Side-chain variation in a minibinder against a Thermobacillus HI0074 family protein

The target was a nucleotidyltransferase substrate binding protein of the HI0074 family, from Thermobacillus.

Target sequence: MHRGHVGQDGILGKKLEQLSNGVNRLREALLAEGLPEDMKRDAVIQRFEFCFESAWKTLKAWLRDEGIETASPKSALREAYKLGWLGQDPDPWYQMLTDRNLTSHVYNEEMAAAIYANIRSCYANLLAELVDRLGENFDDA

Starting binder sequence: SVADLSPEERAESKAFAERVMKNFDKALKKETDLDTRMKIIALKEVFKYLVIAGVVAREILDNPKEYFGPHLAEFLKEPVGAKLKALLLQ

A model of the two together, with the target as the first chain:
């Protein structure tokens, strides 16, 4: 009896790998030294934007594999939370979504600094935890 | 803009904004519906960043369609949202 096709597992794995690479690049920017603080902040915010896009697209693909179609980051986060993929508290993820939507409308340096602080103190860790959680489930499948 | 306020008015606006932020947190402690929580969190984040950008805190809450957009402003007209707004002003 033939079991499964590498193609679908390959797609889910490629999405997870892309997210993992994005998280690694975000963490590298957070640890960078010798840059003017505004340049470091801009790099971190830019990498966070790509990382969030990769995260919700990874969730979308993985939810589809569970039979759940999602059309927006909001719905992907809601469904992923219901399946336990976001951990116990969904609020930081909803906060992250709102901050991601606001990054294209940063009005001044204080706003940029506040978003940067949230990425450093909270969002990068949440994204890394998602990679780890999905990676454990992927290996078990 | 807070730039147009006296130092006393600026301090009062800051204190008001801090109360509003605490009242958002009180609302979240009581709310169990995920969709409603998402809306409260979005309102809280937008409010916070507008205050950081120098918008007067009372002006934000007095003009929800302008500052929060049509969807969140409509939510604030619903019974749950109106109750939230009353709490925010305490």
């Amino acid at each position: 009896m033939h079991r499964g096709h590498v193609g679908q597992d390959g797609i889910l794995g490629k999405k997870l790998e892309q997210l993992s690479n994005g998280v690694n690049r975000l963490r590298e920017a957070l640890l960078a030294e010798g840059l003017p603080e505004d340049m470091k902040r801009d790099a971190v915010i830019q990498r966070f934007e790509f990382c969030f896009e990769s995260a919700w697209k990874t969730l979308k693909a993985w939810l589809r594999d569970e039979g759940i179609e999602t059309a927006s980051p909001k719905s992907a986060l809601r469904e992923a939370y219901k399946l336990g993929w976001l951990g116990q508290d969904p609020d930081p993820w909803y906060q992250m979504l709102t901050d991601r939507n606001l990054t294209s409308h940063v009005y001044n340096e204080e706003m940029a600094a506040a978003i940067y602080a949230n990425i450093r103190s909270c969002y990068a860790n949440l994204l890394a935890e998602l990679v780890d959680r999905l990676g454990e489930n992927f290996d078990d499948a | 803009s807070v730039a147009d306020l006296s130092p006393e008015e600026r301090a009062e606006s800051k204190a008001f904004a801090e109360r509003v932020m605490k009242n958002f947190d009180k609302a979240l402690k009581k709310e169990t519906d995920l969709d409603t929580r998402m809306k409260i969190i979005a309102l809280k984040e937008v409010f916070k960043y507008l205050v950081i950008a120098g918008v007067v805190a009372r002006e934000i809450l007095d003009n929800p369609k302008e500052y929060f957009g049509p969807h969140l402003a409509e939510f604030l007209k619903e019974p749950v949202g109106a109750k939230l707004k009353a709490l925010l002003l305490q």

All structures and binding outcomes described here were predicted by computation, and none was measured.

1. I41->V gave a probable improvement in predicted binding. In the binder's second helix, valine lay against target D91, Y94 and Q95, as isoleucine had, while binder L34 gained contact with target K82 and binder E45 with target D99. Removing one carbon may have let the helix settle more closely. The mutation was carried forward.

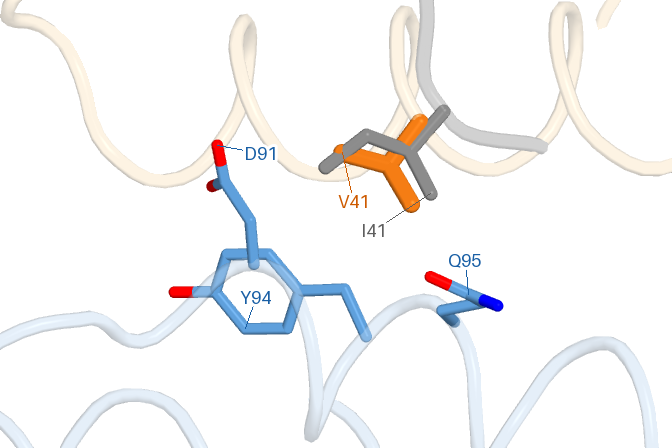
I41->V beside target D91, Y94 and Q95, with the old side chain in gray, the new one in orange and target residues in blue. Each close-up shows one of several predicted models, with close polar atoms joined by dashes; a bond that most other predictions lack is treated as absent in the text.

2. M38->Q was flagged for a large loss of predicted affinity and was set aside. Methionine had rested against target K74 and Y94, whereas the variant could not be placed reliably on the target. A polar amide may have been a poorer partner for the aromatic ring and the lysine's hydrocarbon stem, at least in this binder sequence.

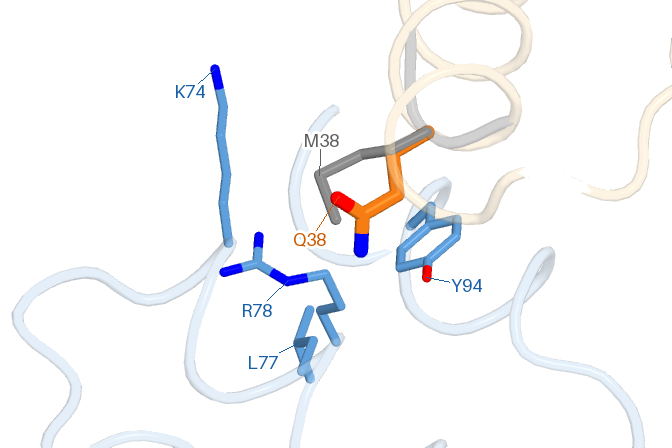
M38->Q laid onto the earlier design's pose, near target K74, L77, R78 and Y94.

3. When the binder took on R37->S, the computed result was a large loss of binding. Arginine had formed a salt bridge with target D91, and no dependable binding orientation emerged without it. Serine, short and neutral, presumably could neither reach the carboxylate nor balance its charge. R37 was retained.

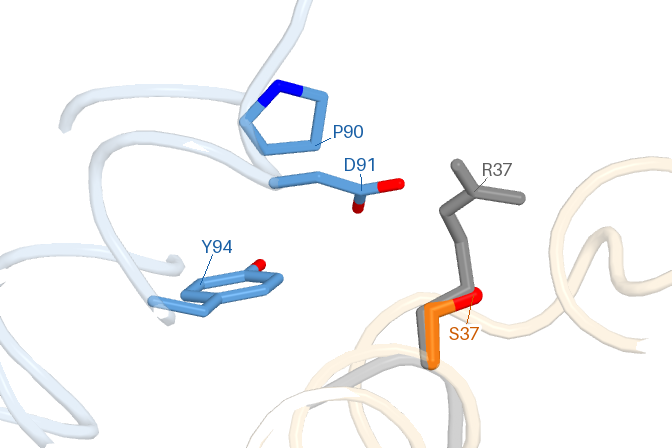
R37->S superimposed on the earlier design's pose, with target P90, D91 and Y94.

4. L34->P with E45->Q produced a probable impairment of modelled binding, and neither was kept. Leucine had touched target R78, Y81 and K82, but proline reached only R78, which binder M38 now also met. Glutamine stayed against target Q95 and T98 and replaced a like-charge approach to target D99 with a hydrogen bond. That exchange looked favorable, suggesting that the lost leucine contacts were costly, but the two mutations were not separated.

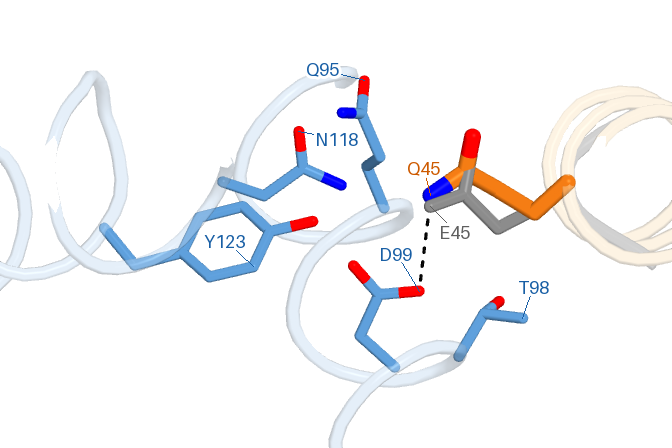
E45->Q among target Q95, T98, D99, N118 and Y123.

5. V46->I registered as making little difference to predicted affinity. Both side chains only grazed target T98, so the added carbon probably had little surface to bury. The best design so far kept V46.

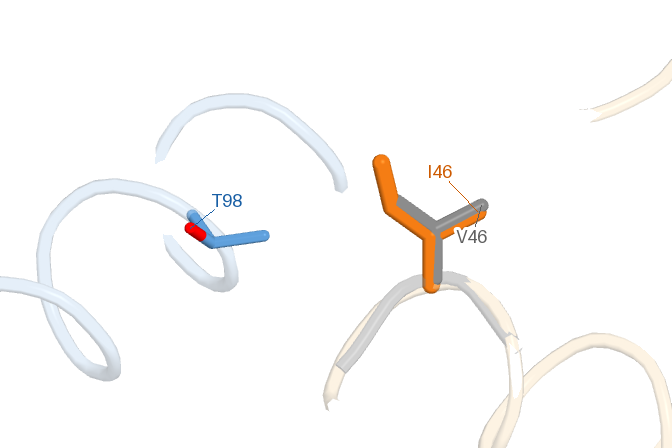
V46->I next to target T98.

6. With R37->M, the binder was predicted to bind far less well. The salt bridge to target D91 was no longer possible, and the complex was poorly defined. Methionine preserved much of arginine's length, so a long flexible chain without the charged tip appeared insufficient. The mutation was dropped.

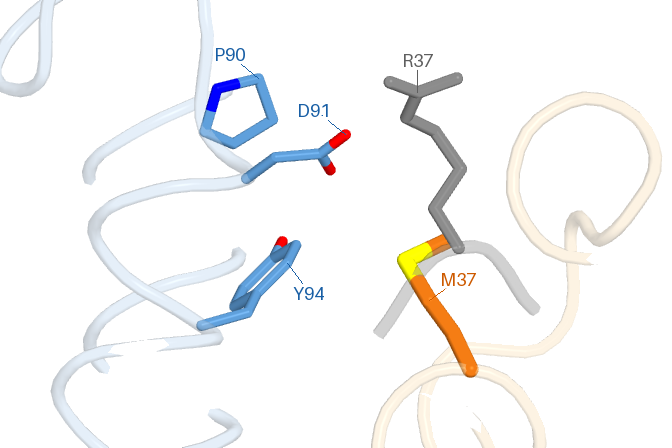
R37->M near target P90, D91 and Y94.

7. R37->E severely impaired computed binding and was also dropped. It put a negative charge where arginine had paired with target D91, and no reliable complex was obtained. Repulsion may have contributed, although the neutral replacements suggested that losing the salt bridge was damaging enough.

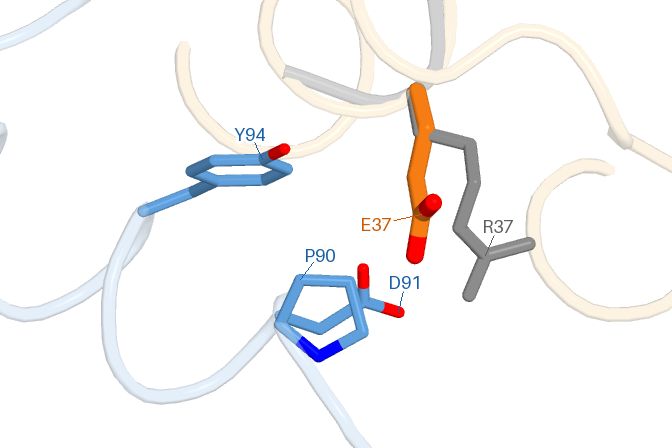
R37->E laid onto the earlier design's pose, beside target P90, D91 and Y94.

8. E45->W with V46->N was flagged for a loss of predicted affinity. Tryptophan kept glutamate's contacts with target Q95, T98 and D99 and donated a hydrogen bond to D99. Asparagine brushed target T98, as valine had, and also L102, while binder D35 gained packing against target R78. These contacts did not explain the loss. Tryptophan's bulk or asparagine's low helix propensity could have contributed, and neither mutation was kept.

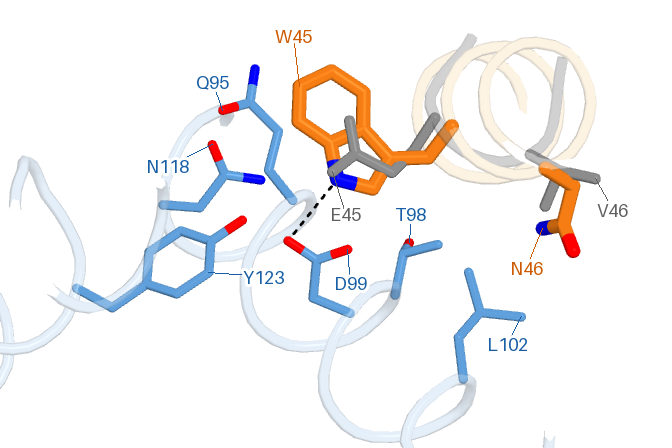
E45->W and V46->N with target Q95, T98, D99, L102, N118 and Y123.

9. When the binder took on M38->R, expected binding fell sharply. Methionine's fit against target K74 and Y94 gave way to an uncertain placement of the binder. A bulky cation may have been poorly accommodated so near target K74 and R78. The best design so far was unchanged.

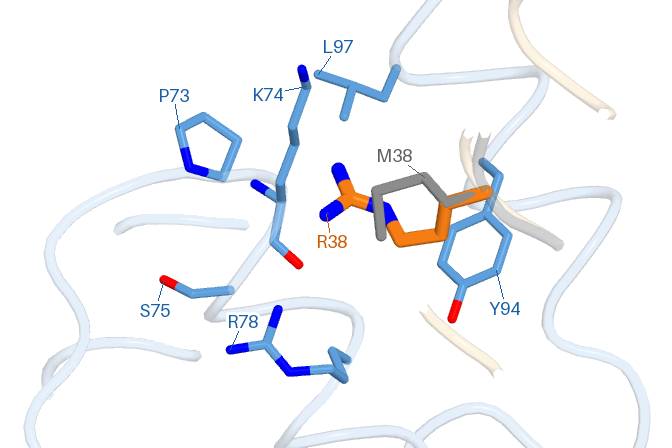
M38->R superimposed on the earlier design's pose, with target residues including K74, R78, Y94 and L97.

10. L28->Y greatly impaired predicted binding and was discarded. This leucine, in the binder's first helix, had made only glancing contact with target D91, yet the variant had no well-defined bound arrangement. So slight a contact did not account for the outcome, though the larger ring might have disturbed the binder's own packing.

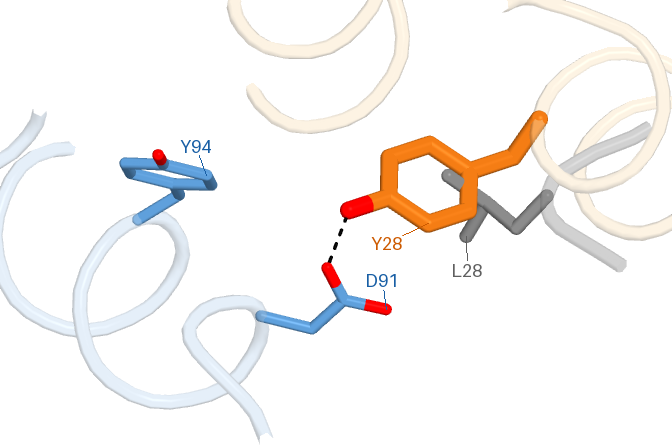
L28->Y near target D91 and Y94.

11. M38->Q with H71->E registered as a gain in predicted affinity, and both were carried forward. Glutamine lay against target K74 and Y94, as methionine had. Position 71, in the binder's fifth helix, had no consistent target contact before or after, so direct contacts did not explain the gain. However, M38->Q alone had fared far worse on the same background in variant 2, which made H71->E the deciding difference when glutamine was present. Its negative charge may have complemented the target's basic patch around K74.

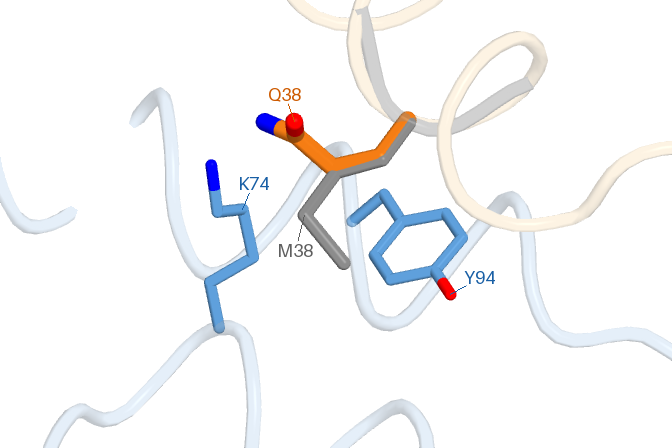
M38->Q against target K74 and Y94.

12. With V41->K, the modelled result was a large loss of binding. Valine had nestled among target D91, Y94 and Q95, but the lysine variant could not be docked with confidence. Despite the nearby aspartate, the site probably lacked room for a long side chain whose charge needed solvation. V41 stayed.

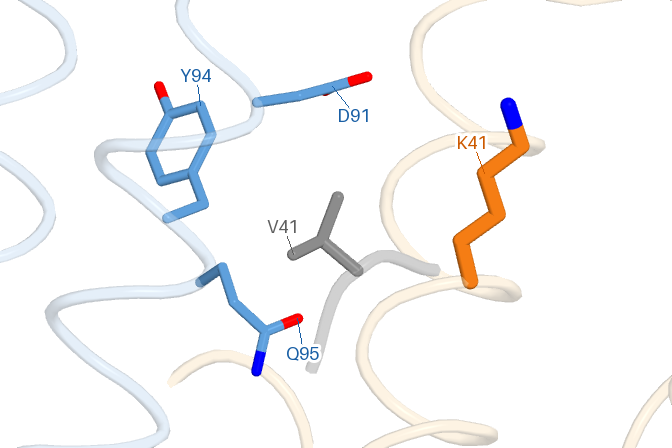
V41->K among target D91, Y94 and Q95.

13. L34->W caused a severe impairment of predicted binding and was rejected. In the best design so far, leucine touched target R78, Y81, K82 and P90. Tryptophan kept the first two, lost the others, and met target Y94 through both packing and a hydrogen bond. The new bond apparently did not compensate for a poorer fit of the large, rigid ring.

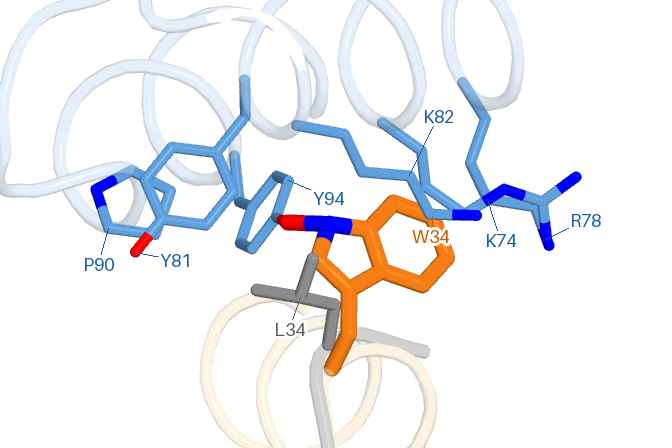
L34->W with target K74, R78, Y81, K82, P90 and Y94.

14. R37->Y with E45->K was flagged for a large loss of computed affinity, and neither was kept. Arginine had paired with target D91, while glutamate had touched target Q95, T98 and D99 and hydrogen-bonded to N118. The variant gave no trustworthy complex. Lysine might have suited target D99, but its effect could not be separated from the removal of binder R37, which had been costly in every earlier case.

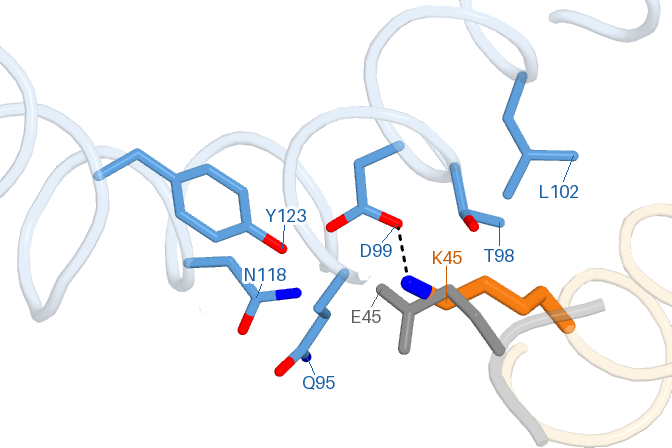
E45->K near target Q95, T98, D99, L102, N118 and Y123.

15. When the binder took on Q38->D, predicted binding became far weaker. Glutamine had rested against target K74 and Y94, whereas aspartate left the binding mode unresolved. Although its charge complemented the lysine, aspartate was probably too short to preserve the packing and costly to bury beside the ring. Q38 was retained.

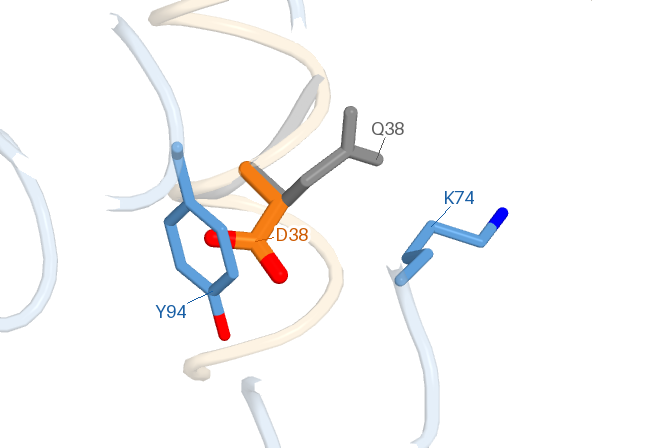
Q38->D laid onto the earlier design's pose, beside target K74 and Y94.

16. Y49->H gave a probable improvement in modelled binding and was kept. Histidine preserved tyrosine's hydrogen bond to target D99 and its contacts with L102, M111, A114 and I115, but gave up packing against D99 and a hydrogen bond to N118. Nearby, binder I52 reached target A114, binder A53 formed a backbone hydrogen bond with target N108, and binder V55 met target Y107. The smaller ring may have let this end of the second helix approach the target's loop.

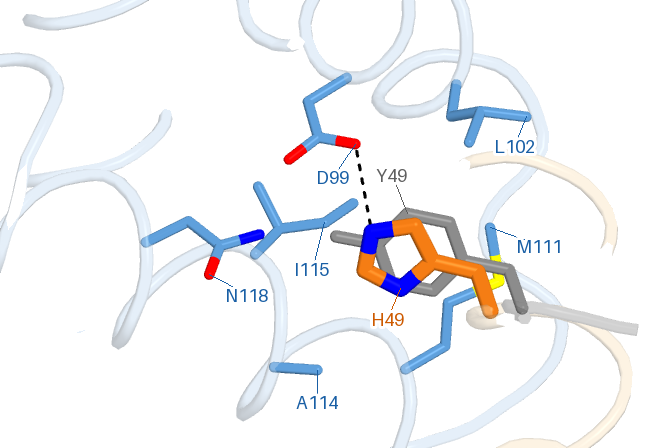
Y49->H among target D99, L102, M111, A114, I115 and N118.

Variant 16 was the best design overall. It carried M38->Q, I41->V, Y49->H and H71->E, had a confidently modelled interface, and was predicted to bind far better than the starting design.

Final binder sequence: SVADLSPEERAESKAFAERVMKNFDKALKKETDLDTRQKIVALKEVFKHLVIAGVVAREILDNPKEYFGPELAEFLKEPVGAKLKALLLQ

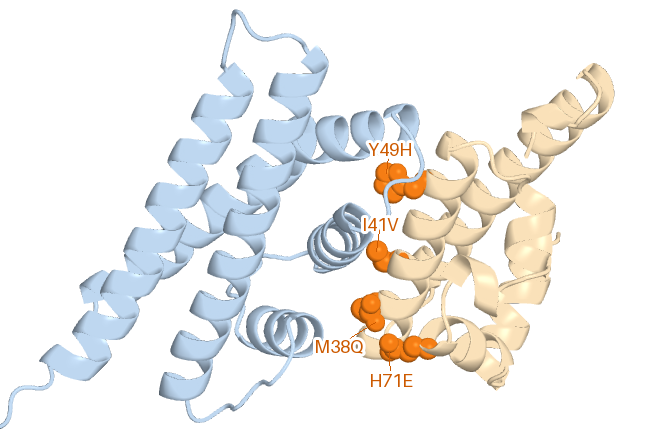
The final complex, with the target in pale blue, the binder in pale orange and side chains that differ from the start as orange spheres.

The predictions favored an interface carried by the binder's second helix, with complementary charges around it. The clearest preference was for arginine at binder position 37, opposite target D91. In the final complex, binder D35 also formed a salt bridge with target R78, and binder E71 now formed one with target K74, perhaps offsetting the like charge of binder K39 nearby. Binder E45 remained despite its proximity to target D99, but its replacements were tested only in pairs, leaving the best residue there unsettled.

For packing, the predictions favored moderately sized binder side chains: leucine at 34 against target R78, Y81 and K82, valine at 41 against target D91, Y94 and Q95, and histidine at 49 between target D99 and a hydrophobic patch. Binder position 38 suited an uncharged, flexible chain, either methionine or, when accompanied by E71, glutamine. Binder L50, I52, A53 and V55 extended the interface over target Y107, N108, E110 and A114. The changes to avoid in the binder were removal of R37, large aromatic rings at 28 or 34, and charged side chains at 38 or 41, even where an opposite charge lay close by on the target.